The site on this RelE/StbE family mRNA interferase, a type II toxin-antitoxin toxin from Spirochaetota, poses a problem of mixed chemistry. Its helices and a short stretch of strand present aromatic and aliphatic side chains among charged and polar ones, so a binder must cover greasy surface without leaving buried polar groups unpaired. The binder here is a 123-residue nanobody. All structures and binding effects are computed, not measured.

Target sequence: MTVKKYKINIYPSAEKDLLEIKEYFVNKLKTSPNNLFQKFYDSLDLLEFNPTIHSLVKDTYLNQLGYRMYPIDNFLVFYVIVNDEIQIHRFLYGKRDYLLIL

Starting nanobody: QVQLQESGGGLVQAGGSLRLSCTTSGLTSSYYTISWFRQAPGEEREFVGAISTIIGLTDYADSVKGRFTISRDNAKNTFYLQMNSLKTEDTAVYYCAASKRYQATDASSMEYWGQGTQVTVSS

Co-folded model of the target and the binder:
């Protein structure tokens, strides 16, 4: 069985989100973000072969843009699928109002 | 097919510097962590350092901190290990390796390995 593999593209906005999260864990919480980041890596491995496994965002505007989201611990990952590419746009604390910052 | 190719090894005097290169091809995802390991004769492979390609953060073994630096080509196909203030105990075969683990310090977790390049530090 041949399974299509999508390319993961981590956008600069998501990279910035991840660096801010790391700084928060290390500097404010005094804890390691390693388990969180490993869960993120695992989620990308799943997405490569199952790009539509997570639901489209319900907001009409973000839905029409093709945004999908899924949780990792207390955070939400936002991505879109464009051709054979999965674009990771944001990695946000789940209690933020993502409708204002997407 | 995924390939990792090390180059830049050689003979260098203690106190000197050397830069190793790891050229990658066939990696189909942007989130691999690239690690450097080394193996002296009769020893197990030892973690040297790693770079997370998502976040750009580096991690180093205590024995090389402050002397070795990992960096990446803007084209993202080549990774460098800059080795400064070399000591005779740095003599080893150096390997680059790739893993989908964020914390890529365990040789058993590496998905792909290069063939290795010899670094010899003379006194």
């Amino acid at each position: 069985m041949t399974v299509k593999k999508y390319k993961i593209n981590i956008y600069p906005s998501a990279e910035k989100d991840l660096l801010e999260i790391k700084e928060y864990f290390v500097n404010k919480l005094k804890t390691s973000p390693n388990n969180l980041f490993q869960k993120f890596y695992d989620s990308l491995d799943l997405l490569e072969f199952n790009p539509t496994i997570h639901s489209l965002v319900k907001d009409t505007y973000l839905n029409q843009l093709g945004y999908r989201m899924y949780p990792i611990d207390n955070f939400l990952v936002f991505y879109v699928i464009v051709n054979d590419e999965i674009q990771i746009h944001r990695f946000l604390y789940g209690k933020r109002d993502y409708l204002l910052i997407l | 097919q995924v390939q990792l190719q090390e180059s830049g090894g050689g003979l260098v005097q203690a106190g000197g510097s050397l830069r190793l290169s790891c050229t990658t091809s066939g990696l189909t995802s942007s989130y691999y962590t690239i690690s450097w390991f080394r193996q002296a004769p009769g020893e197990e492979r030892e973690f040297v350092g790693a770079i997370s390609t998502i976040i750009g953060l580096t991690d180093y073994a205590d024995s090389v901190k402050g002397r070795f630096t990992i960096s990446r080509d803007n084209a993202k196909n080549t990774f460098y290990l800059q080795m400064n203030s070399l000591k005779t105990e740095d003599t080893a075969v150096y390997y680059c390796a790739a893993s989908k683990r964020y914390q890529a310090t365990d040789a058993s977790s590496m998905e792909y390995w290069g063939q290795g390049t010899q670094v010899t530090v003379s006194s």

Numbering is sequential along each chain, not by an antibody scheme. Each step edits the baseline, the best nanobody so far.

## Step 1: Thr33

The edit is threonine 33 to alanine, in CDR1, where the threonine grazes target Tyr41. Predicted affinity falls far below the baseline's, and no reliable pose emerges. So slight a contact does not explain the loss; threonine may help shape the loop.

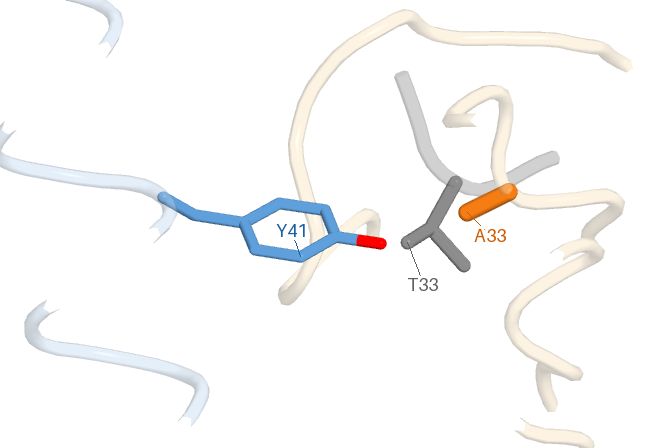
Threonine 33 to alanine beside target Tyr41, with the old side chain gray, the new one orange and target residues blue. The close-ups each come from a single predicted structure, whose polar contacts are dashed; the text follows the consensus of the predictions, so the two can differ.

## Step 2: Lys100

Lysine 100 to arginine changes a CDR3 residue that forms salt bridges with target Asp45 and Glu48, near the like charge of Lys5. We would expect binding on par with the baseline's, and the edit is not kept. Arginine retains the Glu48 bridge and the proximity to Lys5 but loses Asp45. Binder Tyr31 stops packing against Glu48, while binder Ser30 gains a hydrogen bond to the target's Ile10 backbone, perhaps balancing the losses.

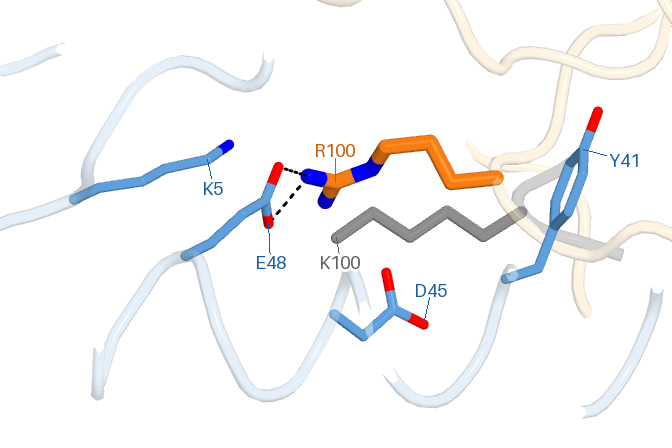
Lysine 100 to arginine, with target Lys5, Tyr41, Asp45 and Glu48.

## Step 3: Tyr31, Ser52 and Leu57

The edits are tyrosine 31 to glutamate in CDR1, with serine 52 to tyrosine and leucine 57 to tyrosine in CDR2. Tyr31 lies against target Ile8, Tyr41, Leu44 and Glu48, hydrogen-bonding to the last; Ser52 hydrogen-bonds to target Tyr41, and Leu57 rests on target Lys22. In the prediction, this binder greatly underperforms the baseline and has no dependable pose. A carboxylate near acidic Glu48 and crowding at position 52 are both plausible causes.

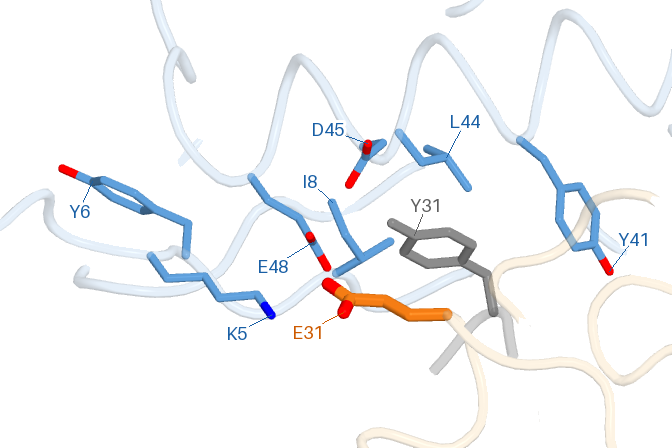
Tyrosine 31 to glutamate, overlaid on the earlier pose, near target Ile8, Tyr41, Leu44 and Glu48.

## Step 4: Ser52

Serine 52 to leucine replaces the hydroxyl that bonds to target Tyr41. Computed affinity falls relative to the baseline. Leucine packs against Tyr41, but binder Lys100 loses its bridge to Asp45 and binder Tyr31 its packing against Glu48. The target's tyrosine seems to prefer a polar partner here.

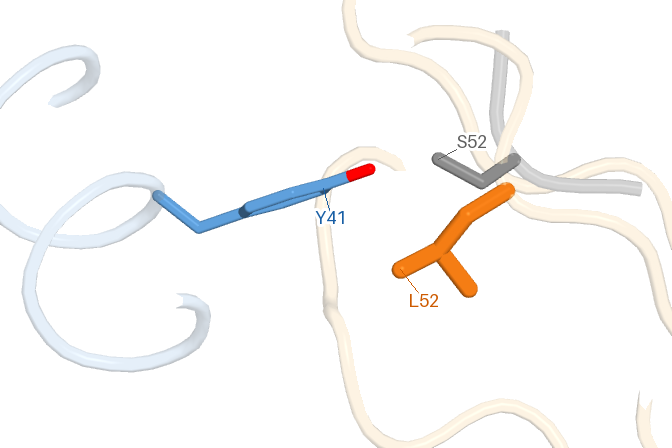
Serine 52 to leucine beside target Tyr41.

## Step 5: Ser30, Tyr31 and Ile55

This step combines serine 30 to arginine, tyrosine 31 to leucine and isoleucine 55 to glutamate. Ser30 skims the target's strand from Ile8 to Ile10, Tyr31 spans strand and helix, and Ile55 in CDR2 covers target Leu18, Leu19 and Phe37. We would expect much weaker binding than the baseline's. The pose is uncertain; losing the ring or placing charge on a hydrophobic patch could be responsible.

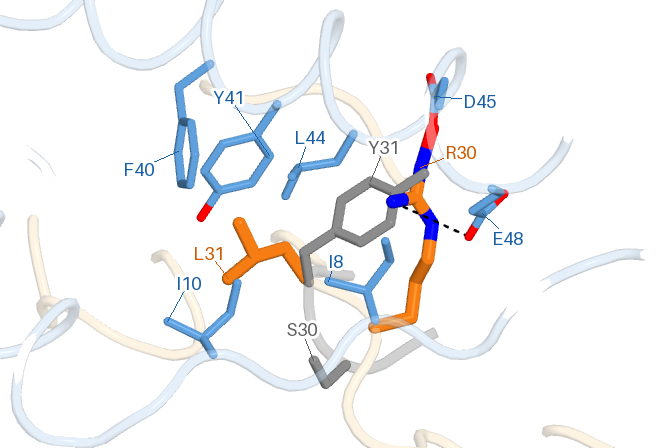
Tyrosine 31 to leucine and serine 30 to arginine, near target Ile8, Ile10, Tyr41 and Leu44.

## Step 6: Ser30, Tyr31 and Ser52

Serine 30 to phenylalanine, tyrosine 31 to methionine and serine 52 to phenylalanine alter residues facing the target's strand and Tyr41. As modelled, the binder underperforms the baseline by a wide margin and cannot be placed reliably. Two new rings may be too bulky, though their effect is inseparable from the loss of Tyr31.

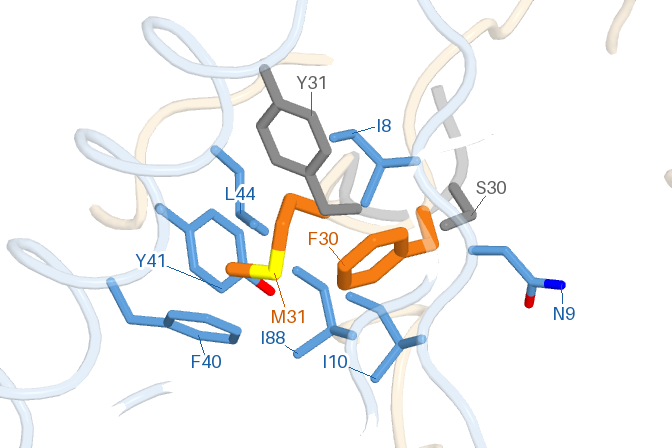
Tyrosine 31 to methionine and serine 30 to phenylalanine, overlaid on the earlier pose, near target Ile8, Asn9, Ile10 and Tyr41.

## Step 7: Tyr31

Tyrosine 31 to isoleucine changes only the residue lying against target Ile8, Tyr41, Leu44 and Glu48. Predicted affinity drops steeply from the baseline, with no trustworthy pose. Hydrophobicity alone appears insufficient: a short, branched chain lacks tyrosine's reach, flat face and hydroxyl.

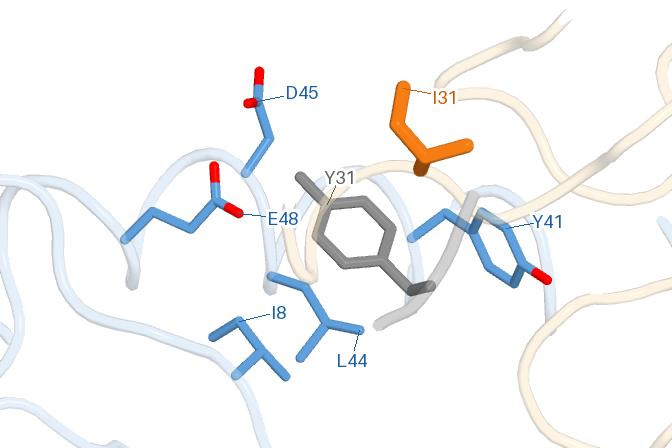
Tyrosine 31 to isoleucine, overlaid on the earlier pose, near target Ile8, Tyr41, Leu44 and Glu48.

## Step 8: Thr33

Threonine 33 to serine removes a methyl group from the residue brushing target Tyr41. We would expect weaker binding than the baseline's. Serine still brushes Tyr41, but binder Ser52 loses its hydrogen bond to it, and binder Ile55 leaves target Leu19. Position 33 may therefore help position CDR2.

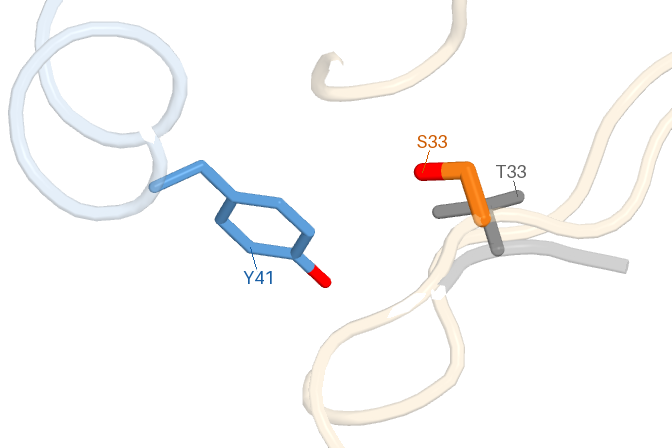
Threonine 33 to serine beside target Tyr41.

## Step 9: Ile54, Leu57 and Tyr102

The edits are isoleucine 54 to threonine, leucine 57 to methionine and tyrosine 102 to serine. In CDR2, Ile54 touches target Ile10 and Tyr41, and Leu57 touches Lys22; in CDR3, Tyr102 lies along target Asn34, Phe37, Gln38 and Tyr41. The binder is predicted to underperform the baseline. Thr54 trades packing for a hydrogen bond at Tyr41, Met57 adds Phe37, and Ser102 gains hydrogen bonds to Gln38 but packs only against Phe37 and Tyr41. The added bonds apparently do not repay the lost packing.

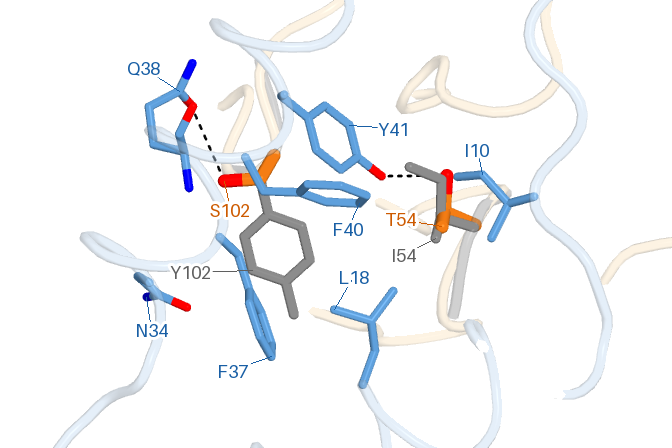
Tyrosine 102 to serine and isoleucine 54 to threonine, near target Ile10, Phe37, Gln38 and Tyr41.

## Step 10: Lys100

Lysine 100 to phenylalanine puts a neutral ring in place of the partner of target Asp45 and Glu48. Modelled affinity falls below the baseline's. The ring merely grazes target Gln38, both salt bridges disappear, and binder Ile55 leaves target Phe37. This acidic patch likely favors a cation.

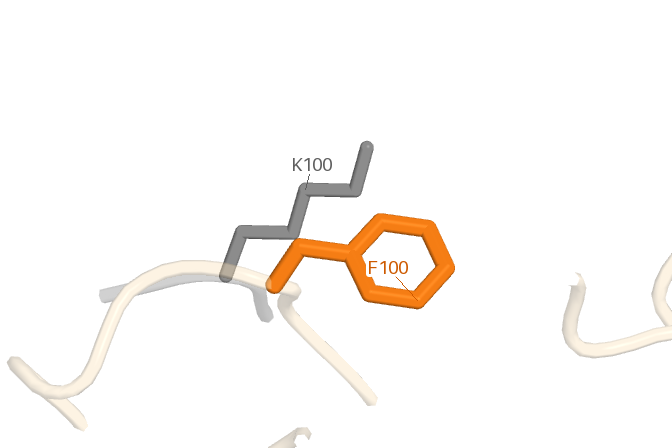
Lysine 100 to phenylalanine, with the old binder overlaid on the new pose.

## Step 11: Thr33, Arg101 and Tyr102

Threonine 33 to aspartate accompanies arginine 101 to isoleucine and tyrosine 102 to leucine. Thr33 grazes target Tyr41, Arg101 leans on Gln38, and Tyr102 covers the same helix. We would expect binding about level with the baseline's, which stays in place. The pose shifts: Asp33 packs against and hydrogen-bonds to Tyr41, Ile101 meets target Asn34, and Leu102 reaches target Leu18 and Phe37, with a backbone bond to Lys22. These gains may offset losses that include binder Ser52's bond to Tyr41.

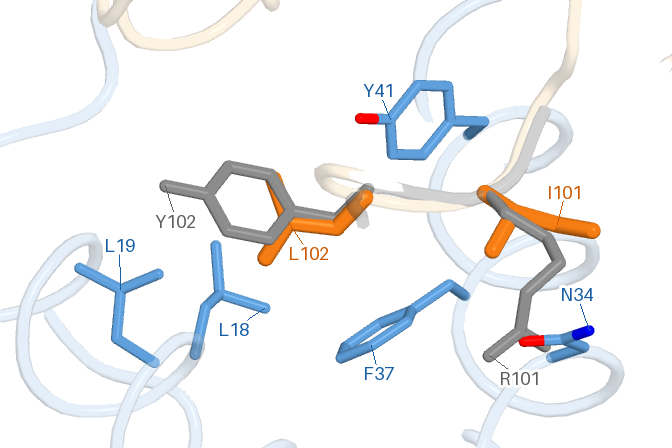
Tyrosine 102 to leucine and arginine 101 to isoleucine, with the old binder overlaid on the new pose, near target Leu18, Asn34 and Phe37.

## Step 12: Ser52, Ile55 and Lys100

The edits are serine 52 to aspartate, isoleucine 55 to threonine and lysine 100 to arginine. The old residues engage, respectively, target Tyr41, the patch of Leu18, Leu19 and Phe37, and the acidic pair Asp45 and Glu48. In the prediction, this binder outperforms the baseline, and all three edits are carried forward.

Asp52 keeps the Tyr41 hydrogen bond, Thr55 touches Phe37 and bonds through its backbone to target Lys22, and Arg100 bridges to Glu48. Binder Tyr31 exchanges packing against Glu48 for Ile10, binder Ile54 exchanges Tyr41 for Glu15 and Leu18, and binder Tyr102 loses its backbone bond to Gln38. A carboxylate may accept the phenol's hydrogen bond more strongly. Arginine alone made little difference, but no single edit can be credited.

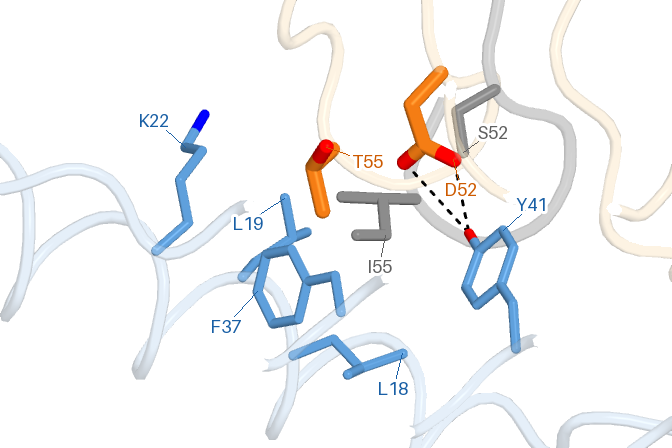
Isoleucine 55 to threonine and serine 52 to aspartate, with target Leu18, Leu19, Lys22, Phe37 and Tyr41.

## Step 13: Tyr102

Tyrosine 102 to glutamate replaces a residue that now hydrogen-bonds to target Asn34 while covering it, Phe37, Gln38 and Tyr41. Predicted affinity falls far below the new baseline's, leaving no credible pose. A charged, flexible chain probably suits this aromatic surface poorly.

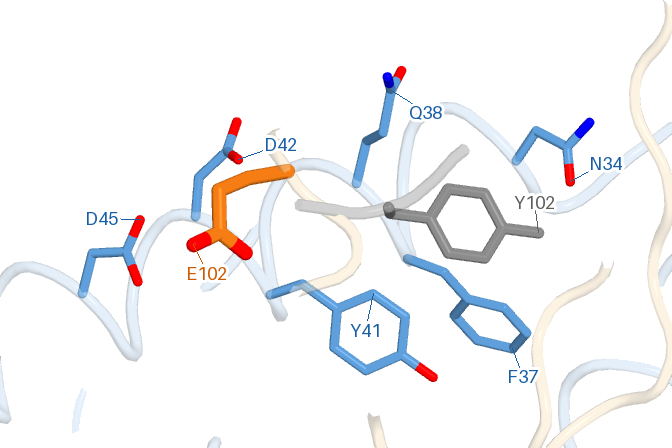
Tyrosine 102 to glutamate, near target Asn34, Phe37, Gln38 and Tyr41.

## Step 14: Leu57

Leucine 57 to glutamine alters a residue now nestled against target Lys22, Pro33 and Phe37. We would expect far weaker binding than the baseline's. Glutamine makes only glancing contact with Lys22 and target Asn34, suggesting that an amide cannot replace nonpolar packing here.

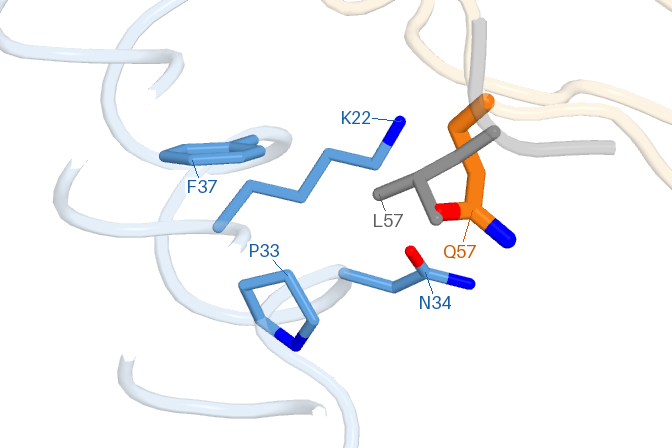
Leucine 57 to glutamine, with target Lys22, Pro33, Asn34 and Phe37.

## Step 15: Ser30, Tyr31 and Tyr102

This step joins serine 30 to tyrosine, tyrosine 31 to tryptophan and tyrosine 102 to glutamine. Ser30 has no persistent contact, Tyr31 sits against target Ile8, Ile10, Tyr41 and Leu44, and Tyr102 spans the target helix from Asn34 to Tyr41. The modelled binder greatly underperforms the baseline. Neither Tyr30 nor Trp31 holds a contact, and Gln102 keeps Phe37 and Tyr41 and makes a backbone bond to Gln38 but loses Asn34. Tryptophan may be too large, though the causes cannot be separated.

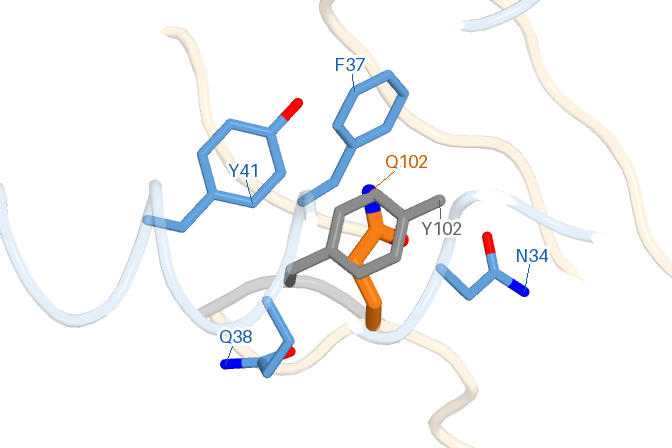
Tyrosine 102 to glutamine, with target Asn34, Phe37, Gln38 and Tyr41.

## Step 16: Gln103

Glutamine 103 to leucine changes a CDR3 residue that just brushes target Asn34. Predicted affinity rises above the baseline's, and the edit is carried forward. Leucine touches Asn34 equally lightly, so the contacts do not explain the gain.

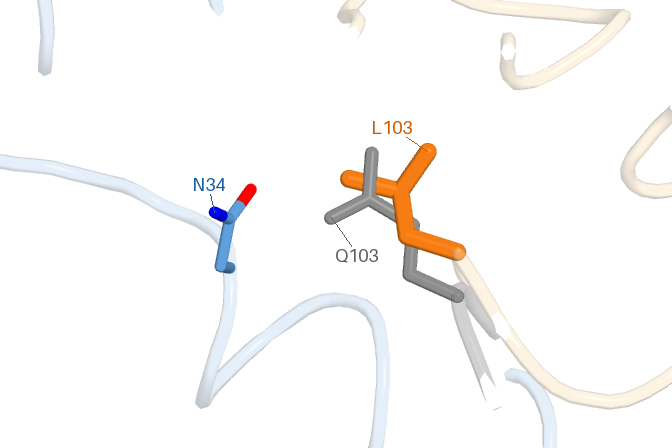
Glutamine 103 to leucine beside target Asn34.

## Step 17: Thr55, Arg101 and Tyr102

The edits are threonine 55 to aspartate, arginine 101 to lysine and tyrosine 102 to phenylalanine. Thr55 engages target Lys22 and Phe37, Arg101 skims target Tyr41, Asp42 and Asp45, and Tyr102 covers that helix and bonds to Asn34. We would expect much weaker binding than the baseline's. No pose is well defined; charge beside Phe37 or the missing tyrosine hydroxyl could contribute.

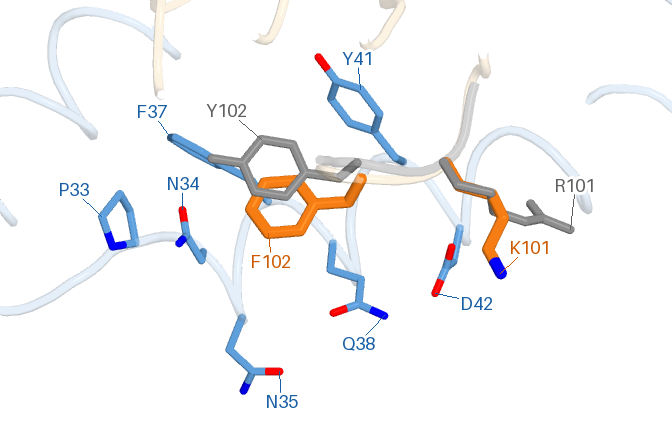
Tyrosine 102 to phenylalanine and arginine 101 to lysine, overlaid on the earlier pose, near target Asn34, Phe37, Tyr41 and Asp42.

## Step 18: Leu57

Leucine 57 to isoleucine moves the branch in the side chain touching target Lys22, Pro33 and Phe37. The binder is predicted to perform like the baseline, and leucine stays. Isoleucine keeps all three contacts, suggesting that nonpolar character matters more here than exact shape.

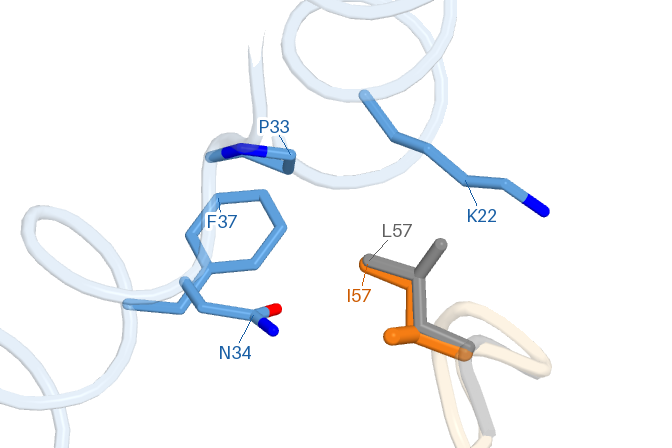
Leucine 57 to isoleucine, with target Lys22, Pro33, Asn34 and Phe37.

## What the predictions favor

The best design carries serine 52 to aspartate, isoleucine 55 to threonine, lysine 100 to arginine and glutamine 103 to leucine. It is predicted to bind far better than the starting nanobody, with a confidently modelled interface.

Its sequence: QVQLQESGGGLVQAGGSLRLSCTTSGLTSSYYTISWFRQAPGEEREFVGAIDTITGLTDYADSVKGRFTISRDNAKNTFYLQMNSLKTEDTAVYYCAASRRYLATDASSMEYWGQGTQVTVSS

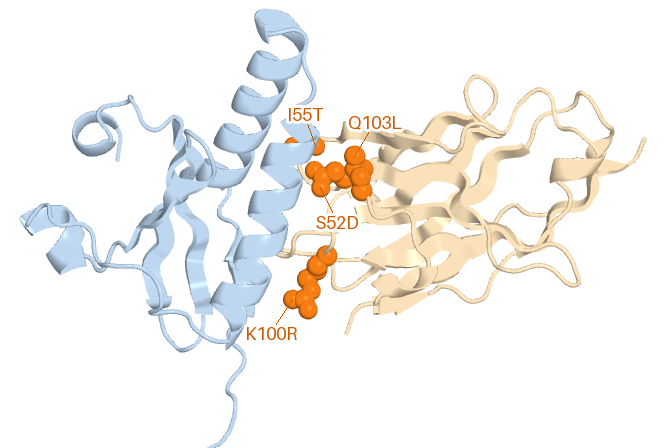
The whole complex, with the target pale blue, the binder pale orange and side chains that differ from the start as orange spheres.

The predictions favor two tyrosines on the binder: Tyr31 against target Ile8, Ile10, Tyr41 and Leu44, and Tyr102 along the helix bearing Asn34 and Phe37. In CDR2 they favor a small hydrogen-bonding partner for target Tyr41 at position 52, isoleucine at 54 against target Ile10, Glu15 and Leu18, threonine at 55 beside Lys22 and Phe37, and a branched nonpolar chain at 57. Position 100 does best with a cation facing target Glu48. Threonine at 33 and leucine at 103 are favored despite scant contact.

The edits to avoid are those that replace Tyr31, shrink Thr33, put nonpolar bulk at 52, make 57 polar, remove the charge at 100 or place an acid at 102. Acids at 55 are also suspect, although they appear only alongside other edits. Replacing Tyr102 preserves predicted binding only in a combination that shifts the pose.